# Mutating a nanobody against a Bradyrhizobium PDZ domain

The target is a PDZ domain-containing protein from an unclassified Bradyrhizobium, possibly a single domain of it.

Target sequence: MPTPGIAIVAASEAVAARLGTEGLIVVRTAPGSPAERAGIRGVDLSSGTLGDVITAADGKLVRRLSDLTDRIEQIGIGKPVRLSLRCEGGARDADVDIGRAH

Starting nanobody sequence: QVQLQESGGGLVQPGGSLRLSCAASGLTSSKAFMGWFRQAPGKEREFVAMILPELGLTDYADSVKGRFTISRDNGKNTVYLQMDSLKPEDTAVYYCAARDPVFPTSGSSPPKFSWGQGTQVTVSS

Computed backbone of the complex, before any changes:
Amino acid sequence: MPTPGIAIVAASEAVAARLGTEGLIVVRTAPGSPAERAGIRGVDLSSGTLGDVITAADGKLVRRLSDLTDRIEQIGIGKPVRLSLRCEGGARDADVDIGRAH
Amino acid sequence: QVQLQESGGGLVQPGGSLRLSCAASGLTSSKAFMGWFRQAPGKEREFVAMILPELGLTDYADSVKGRFTISRDNGKNTVYLQMDSLKPEDTAVYYCAARDPVFPTSGSSPPKFSWGQGTQVTVSS
């Protein structure tokens, strides 16, 4: 059975706390992925900017990667997950299609 | 107030090597982005390399990949740029850049780095 995923790399909870947040910092998204197409931003080293912070999935609090991956596994491939995202000066939601994890 | 001081520039023959150093003071966190930009006469300042140690991340401009290596001392606000296989087109003033990490904005405002005074690198036969 393929493992469901959304093709992101995220910082650990401990790293996120040291960088000033309790959510899951997106480090990068896979090129061409649903996460990238949904406008989720990873770390941009050339501009010195951290990525978006995932704070919830389908309204359920996300603080560590397992909170997100457990929810994604419950939903399954071919369906969207609604992510709550925090950025500087605001928050937004994004629907991200769940695909195969690698 | 962030202060950045570069050293290590100089004159070198093509194919040679130099090691640049940048010491920072006044950063609010040892977790800052630190890196290097360069500006040749008559050209725009361009990105060279950046490191964020907290996430174990580095990035390089395509023109220097495989030749330049950025590193940073643990526990110090000092960043290094090892420049190998230097070419005449690497001739420029090299500027250290730093900023505390910020989260992305909804706008497109350009990032604001703190800058050093620059160190000249000249690659000439």

The target's site centres on a loop from Val43 to Gly51, bordered by helix residues Val15, Arg18 and Leu19, strand residues Val27 and Val53, and the stretch from Arg86 to Glu88. All structures and binding outcomes here come from computation, with no experimental measurement behind them.

Numbering runs sequentially along each chain, without an antibody scheme. Below, residues belong to the nanobody unless marked as the target's. Each variant is built on and compared with the working design, the best so far, which is initially the starting nanobody.

## Arg99Asn and Pro104Glu

With asparagine in place of Arg99 and glutamate in place of Pro104, both in CDR3, the modelled interaction gets weaker. The shorter Asn99 keeps a hydrogen bond to the backbone of target Gly48 but loses the one to target Ser47. Glu104 only grazes target Arg86, giving up proline's packing along target Thr49 to Asp52 and its backbone bond with target Glu88.

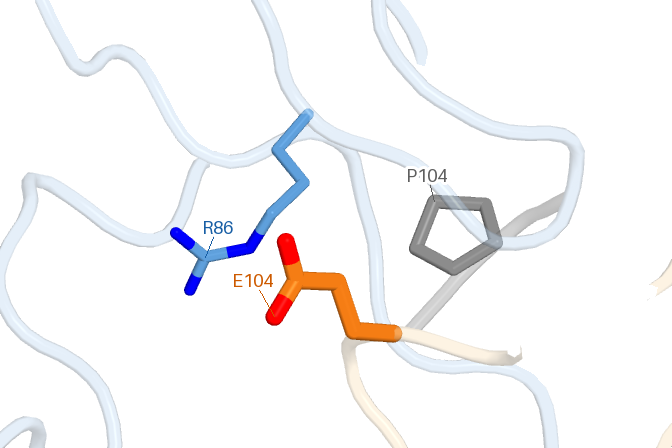
Pro104Glu beside target Arg86, with the old side chain gray, the new one orange and target residues blue. These views use one predicted model apiece and draw its polar contacts as dashes; only those that persist from model to model count as bonds in the text.

## Asp59Asn, Arg99Phe and Phe113Ile

Asparagine in place of Asp59, phenylalanine in place of Arg99 and isoleucine in place of Phe113 make the modelled interaction far weaker, leaving no reliable pose. Asp59 in CDR2 originally touches target Leu45, while Arg99 and Phe113 meet target Ser47 and Gly48. A phenyl ring cannot supply arginine's hydrogen bonds, which may contribute.

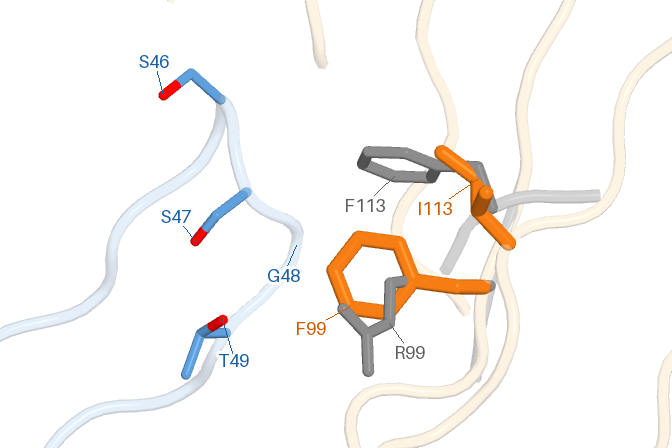
Arg99Phe and Phe113Ile near target Ser46 to Thr49.

## Glu54Ala, Phe103Val and Pro104Ser

Alanine in place of Glu54, valine in place of Phe103 and serine in place of Pro104 leave the modelled interaction essentially unchanged. Ala54 in CDR2 exchanges a salt bridge with target Arg18 for a backbone hydrogen bond. Val103 retains target Leu50 and Val53 but loses target Thr21 and Ile25, and Ser104 hardly makes contact. These losses may be cheap, or offset within the set.

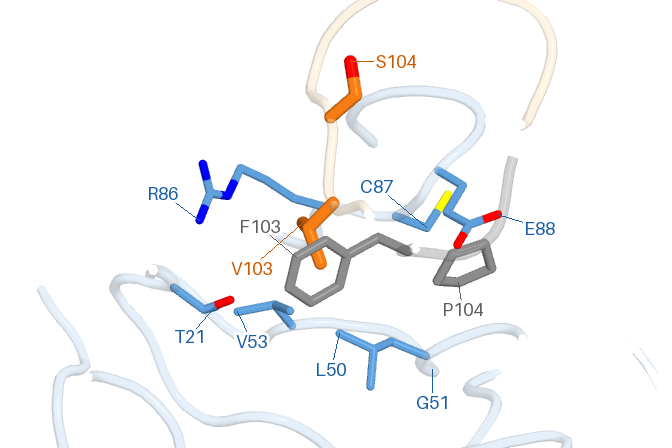
Phe103Val and Pro104Ser near target Leu50, Val53 and Glu88.

## Leu57Phe and Asp59Leu

The modelled interaction weakens with phenylalanine in place of Leu57 and leucine in place of Asp59. Leu57 spans target Val27, Val43 and Leu45, whereas the ring keeps only the first. Leu59 still meets target Leu45, but Phe33 in CDR1 loses that residue. Despite new contacts elsewhere, the bulkier CDR2 seems to fit less well.

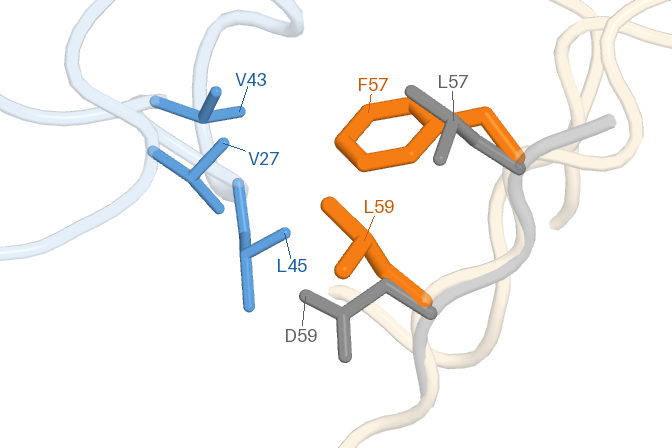
Leu57Phe and Asp59Leu beside target Val27, Val43 and Leu45.

## Leu52Tyr and Arg99Ile

Tyrosine in place of Leu52 and isoleucine in place of Arg99 sharply weaken the modelled interaction, and no dependable pose emerges. Leu52 in CDR2 only brushes target Leu45 and Leu50. Tyrosine might crowd them, while isoleucine's side chain cannot hydrogen-bond to the target loop.

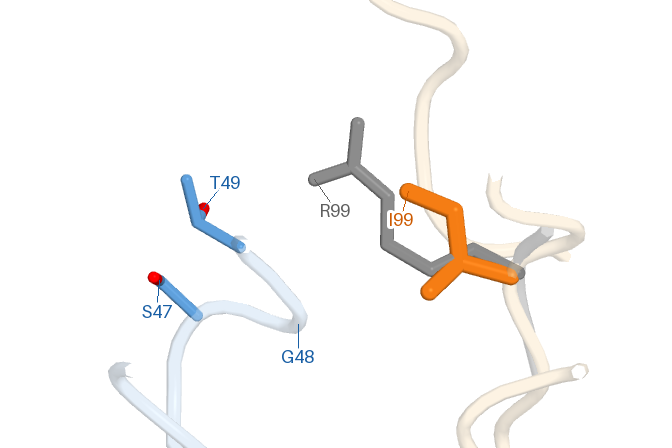
Arg99Ile near target Ser47, Gly48 and Thr49.

## Arg99Lys and Val102Pro

With lysine in place of Arg99 and proline in place of Val102, the modelled interaction holds about level. Lysine, also long and positively charged, preserves the hydrogen bonds to the backbone of target Ser47 and Gly48. Proline lacks an amide hydrogen, and valine's backbone bond with target Leu50 disappears at no evident net cost.

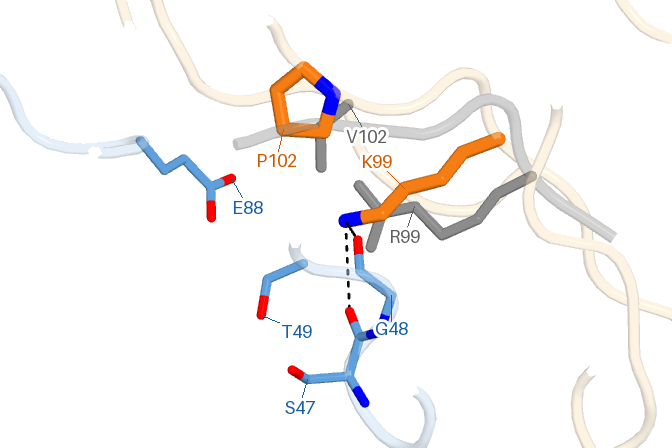
Arg99Lys and Val102Pro beside target Ser47 to Thr49 and Glu88.

## Glu54Ser and Asp59Tyr

Serine in place of Glu54 and tyrosine in place of Asp59 give a much weaker modelled interaction, without a trustworthy pose. Serine cannot form the salt bridge to target Arg18, but an earlier variant tolerates that loss. Suspicion therefore leans toward the large tyrosine beside target Leu45.

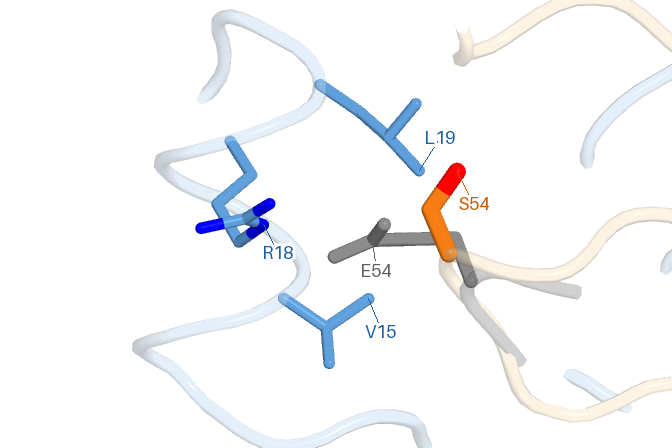
Glu54Ser near target Val15, Arg18 and Leu19.

## Leu57His, Val102Leu and Thr105Ser

For histidine in place of Leu57, leucine in place of Val102 and serine in place of Thr105, the modelled interaction is far weaker and the pose uncertain. Histidine brings polarity to a hydrophobic patch, a plausible cause. The CDR3 mutations could also disturb backbone bonds from Val102 to target Leu50 and Thr105 to target Arg41.

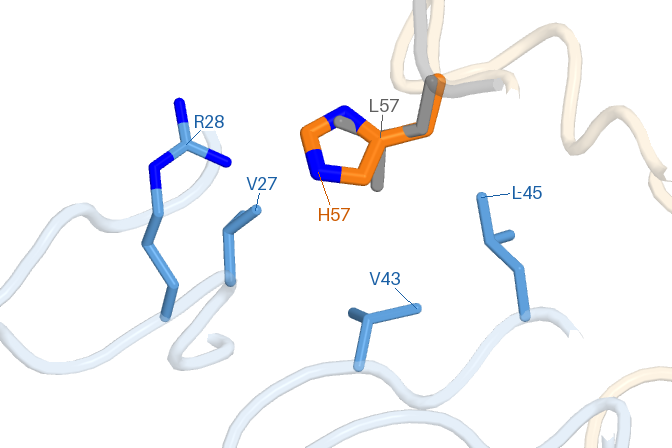
Leu57His near target Val27, Val43 and Leu45.

## Met50Trp, Leu57Met and Pro104Asn

Tryptophan in place of Met50, methionine in place of Leu57 and asparagine in place of Pro104 weaken the modelled interaction greatly. No convincing pose remains. Met50 and Leu57 both rest against target Leu45, where tryptophan may be too large, and asparagine removes proline's restraint on CDR3.

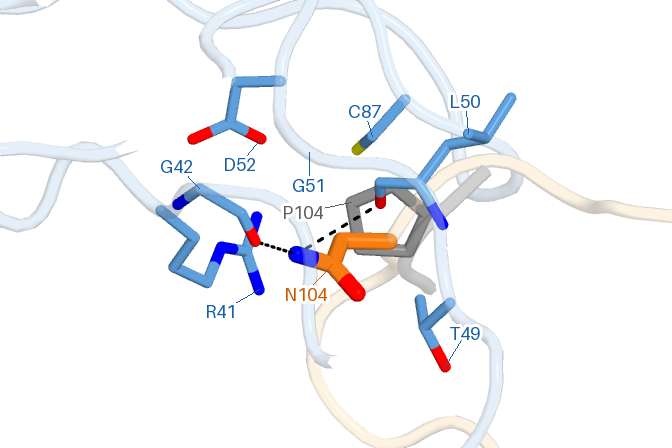
Pro104Asn near target Arg41 and Thr49 to Asp52.

## Phe33Leu, Leu55Tyr and Pro104Ala

The modelled interaction becomes much weaker with leucine in place of Phe33, tyrosine in place of Leu55 and alanine in place of Pro104. Phe33 originally covers the target loop, and Leu55 in CDR2 lies against target Ala11, Val15 and Leu19. Without a reliable pose, the effects of altering these surfaces and loosening CDR3 cannot be separated.

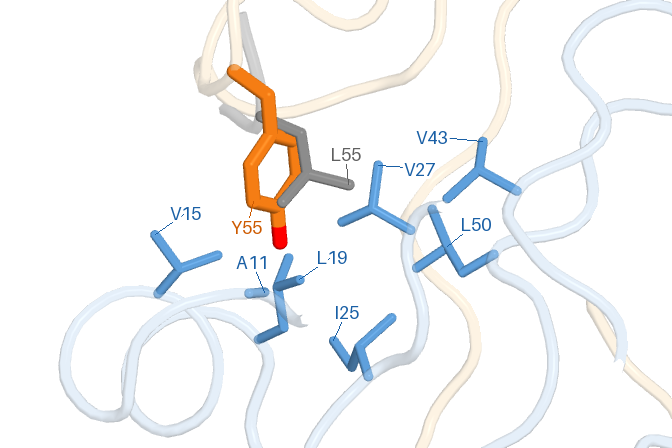
Leu55Tyr near target Ala11, Val15 and Leu19.

## Phe33Leu, Arg99Ser and Val102Asn

Leucine in place of Phe33, serine in place of Arg99 and asparagine in place of Val102 weaken the modelled interaction. Phenylalanine reaches target Val43, Leu45 and Gly48 to Leu50, but leucine keeps only target Gly48. Ser99 makes no lasting contact, and Asn102 loses the backbone bond to target Leu50. The smaller side chains apparently leave the loop poorly held.

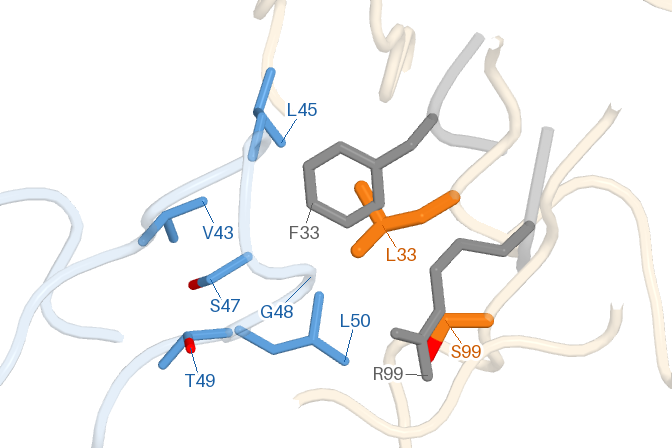
Phe33Leu and Arg99Ser beside target Val43, Leu45 and Ser47 to Leu50.

## Arg99Asn and Phe113Asn

With asparagine in place of both Arg99 and Phe113, the modelled interaction weakens drastically and has no settled pose. An earlier variant with Asn99 still docks, suggesting that the ring of Phe113 matters against target Ser47 and Gly48, at least once residue 99 is shortened.

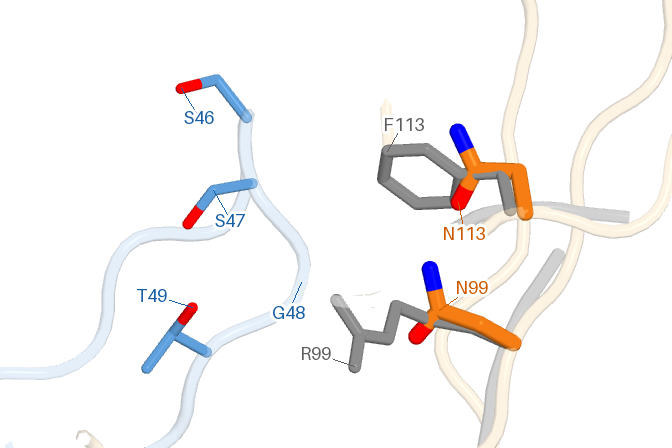
Arg99Asn and Phe113Asn near target Ser46 to Thr49.

## Phe33Ser and Leu55Asn

Serine in place of Phe33 and asparagine in place of Leu55 leave the modelled interaction far weaker, with no credible pose. Both put polar groups where hydrophobic side chains meet the target's loop and helix, probably sacrificing buried nonpolar surface.

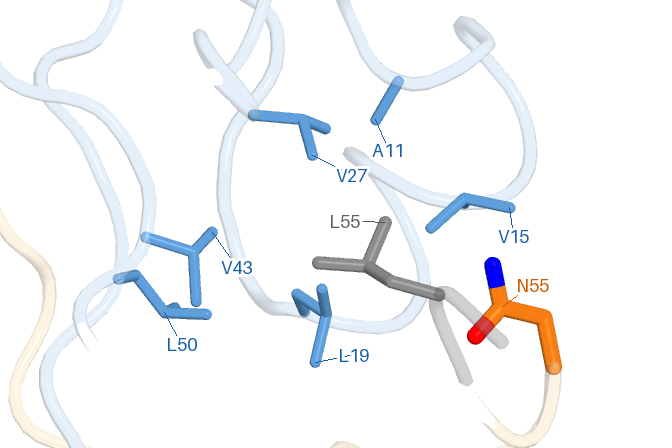
Leu55Asn near target Ala11, Val15 and Leu19.

## Met50Phe, Thr58Met and Arg99Thr

A much weaker modelled interaction follows from phenylalanine in place of Met50, methionine in place of Thr58 and threonine in place of Arg99. The pose is unresolved. The CDR2 mutations add bulk by target Leu45, which Thr58 only skims, and threonine is probably too short to replace arginine's hydrogen bonds.

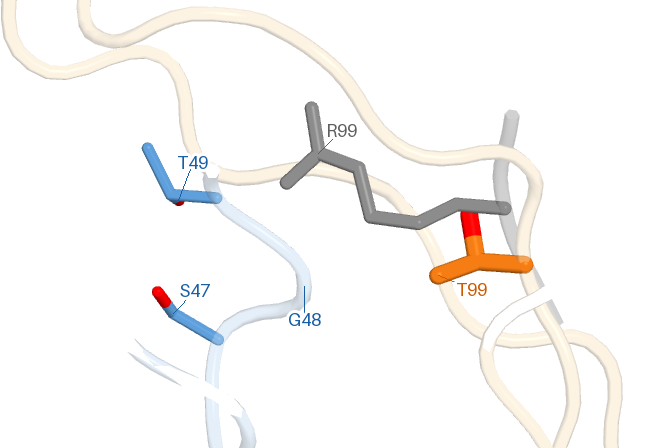
Arg99Thr near target Ser47, Gly48 and Thr49.

## Met50Val, Pro104Ser and Ser106Gln

Valine in place of Met50, serine in place of Pro104 and glutamine in place of Ser106 severely weaken the modelled interaction, and no firm pose is found. Ser104 is tolerated in an earlier variant, and Ser106 scarcely touches target Glu88. Valine's shorter reach toward target Leu45 is therefore a plausible, unproven cause.

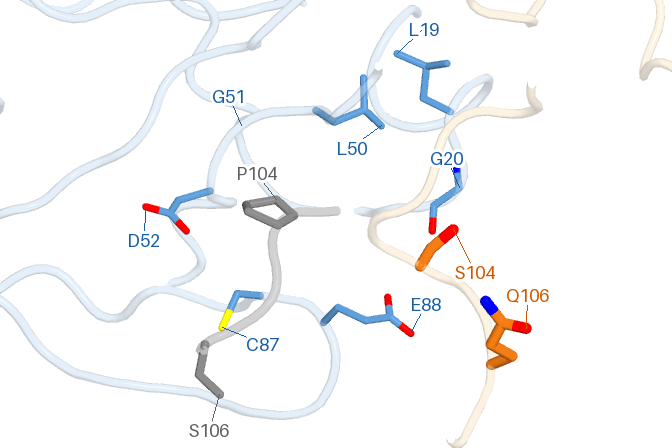
Pro104Ser and Ser106Gln near target Leu50, Gly51 and Glu88.

## Arg99Lys, Pro101Ala and Ser109Glu

With lysine in place of Arg99, alanine in place of Pro101 and glutamate in place of Ser109, all in CDR3, the modelled interaction gets stronger. Lys99 keeps the hydrogen bonds to target Ser47 and Gly48. Ala101 has less contact than proline with target Leu19 and Leu50, and residue 109 has no steady contact before or after. Elsewhere, Glu54 and Leu55 ease away from the target helix. The contacts do not explain the gain. This variant becomes the working design.

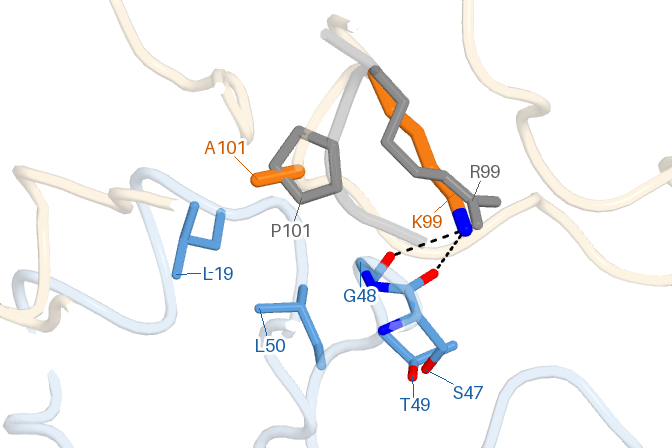
Arg99Lys and Pro101Ala beside target Leu19 and Ser47 to Leu50.

## Met50Pro, Leu55Val and Leu57Ile

Proline in place of Met50, valine in place of Leu55 and isoleucine in place of Leu57 make the modelled interaction far weaker, with no reliable pose. The original residues together cover target Val27, Val43 and Leu45. All replacements are nonpolar, so shape is the likelier problem, and proline may distort the strand entering CDR2.

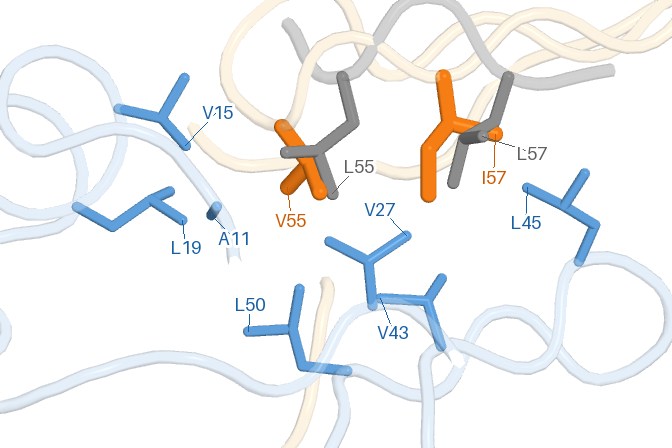
Leu55Val and Leu57Ile near target Val27, Val43 and Leu45.

## Phe33Tyr, Leu55Phe and Phe103His

The modelled interaction gets weaker with tyrosine in place of Phe33, phenylalanine in place of Leu55 and histidine in place of Phe103. Tyr33 and His103 add hydrogen bonds to the target loop's backbone but lose packing, respectively on target Val43 and Leu50 and on target Thr21 and Ile25. Phe55 extends beyond target Val27 onto the helix. The cost of burying polar groups may outweigh the new contacts.

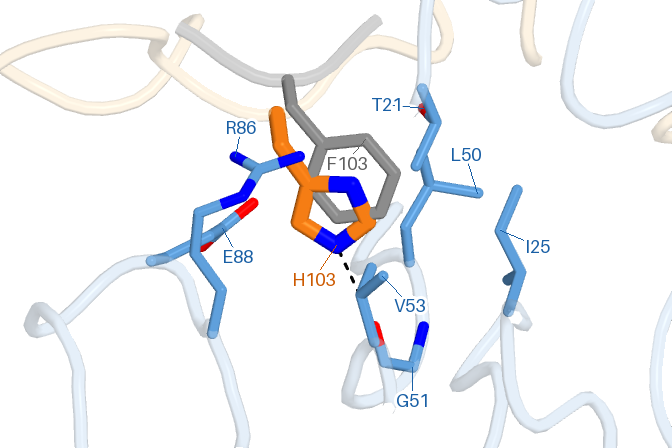
Phe103His beside target Leu50, Gly51, Val53 and Arg86.

## Glu54Ala and Phe103Val

Alanine in place of Glu54 and valine in place of Phe103 strengthen the modelled interaction. Glu54 only grazes target Val15 in the working design, whereas alanine settles against target Leu19. Val103 keeps target Leu50 and Val53, trading target Thr21 and Ile25 for target Arg86 and Cys87. Lys99 also gains a salt bridge with target Glu88, so the smaller side chains may allow better seating. The same pair is neutral earlier alongside Ser104, but the background differs too. Both mutations are kept.

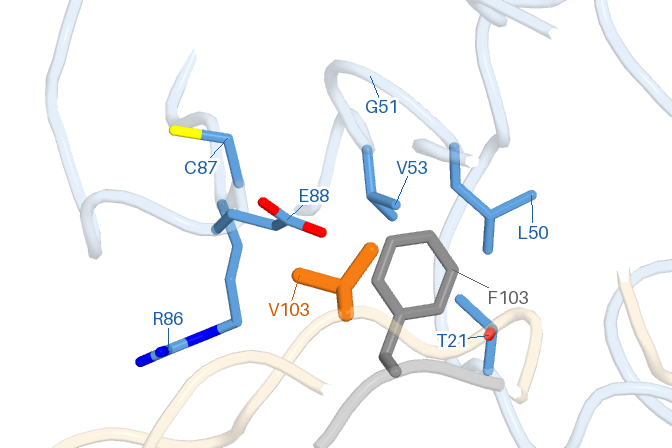
Phe103Val beside target Leu50, Val53, Arg86 and Cys87.

## What the predictions favor

The best design carries Ala54, Lys99, Ala101, Val103 and Glu109. Its modelled interaction is far stronger than the starting nanobody's, although the interface is predicted with only moderate confidence.

Final sequence: QVQLQESGGGLVQPGGSLRLSCAASGLTSSKAFMGWFRQAPGKEREFVAMILPALGLTDYADSVKGRFTISRDNGKNTVYLQMDSLKPEDTAVYYCAAKDAVVPTSGSEPPKFSWGQGTQVTVSS

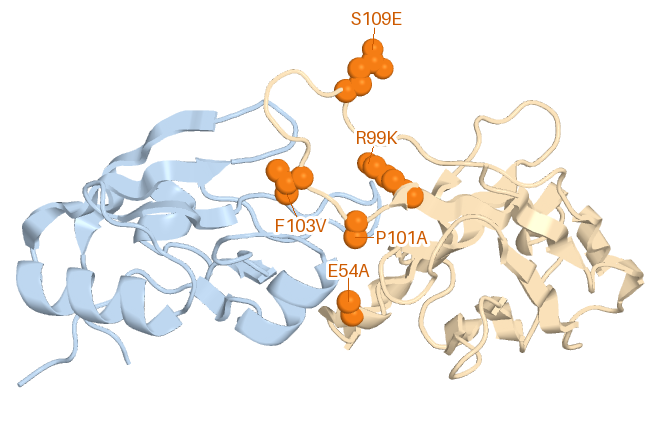
The final complex, with the target pale blue, the nanobody pale orange and side chains that differ from the start as orange spheres.

Because mutations come in groups, individual preferences remain inferences. The predictions favor hydrophobic cover for the target loop: phenylalanine at 33 across target Val43 to Leu50, with Met50 and Leu57 against target Leu45, and Leu55 toward target Val15 and Val27. Position 99 suits a long, positive donor for the backbone of target Ser47 and Gly48, with lysine also able to reach target Glu88. Phe113 and Pro104 appear worth keeping, while small nonpolar residues work at 54, 101 and 103.

The models disfavor short or nonpolar residues at 99, polar replacements at 33, 55 and 57, and added bulk or altered shape around target Leu45. Extra contacts alone do not ensure stronger predicted binding, and the salt bridge to target Arg18 appears dispensable.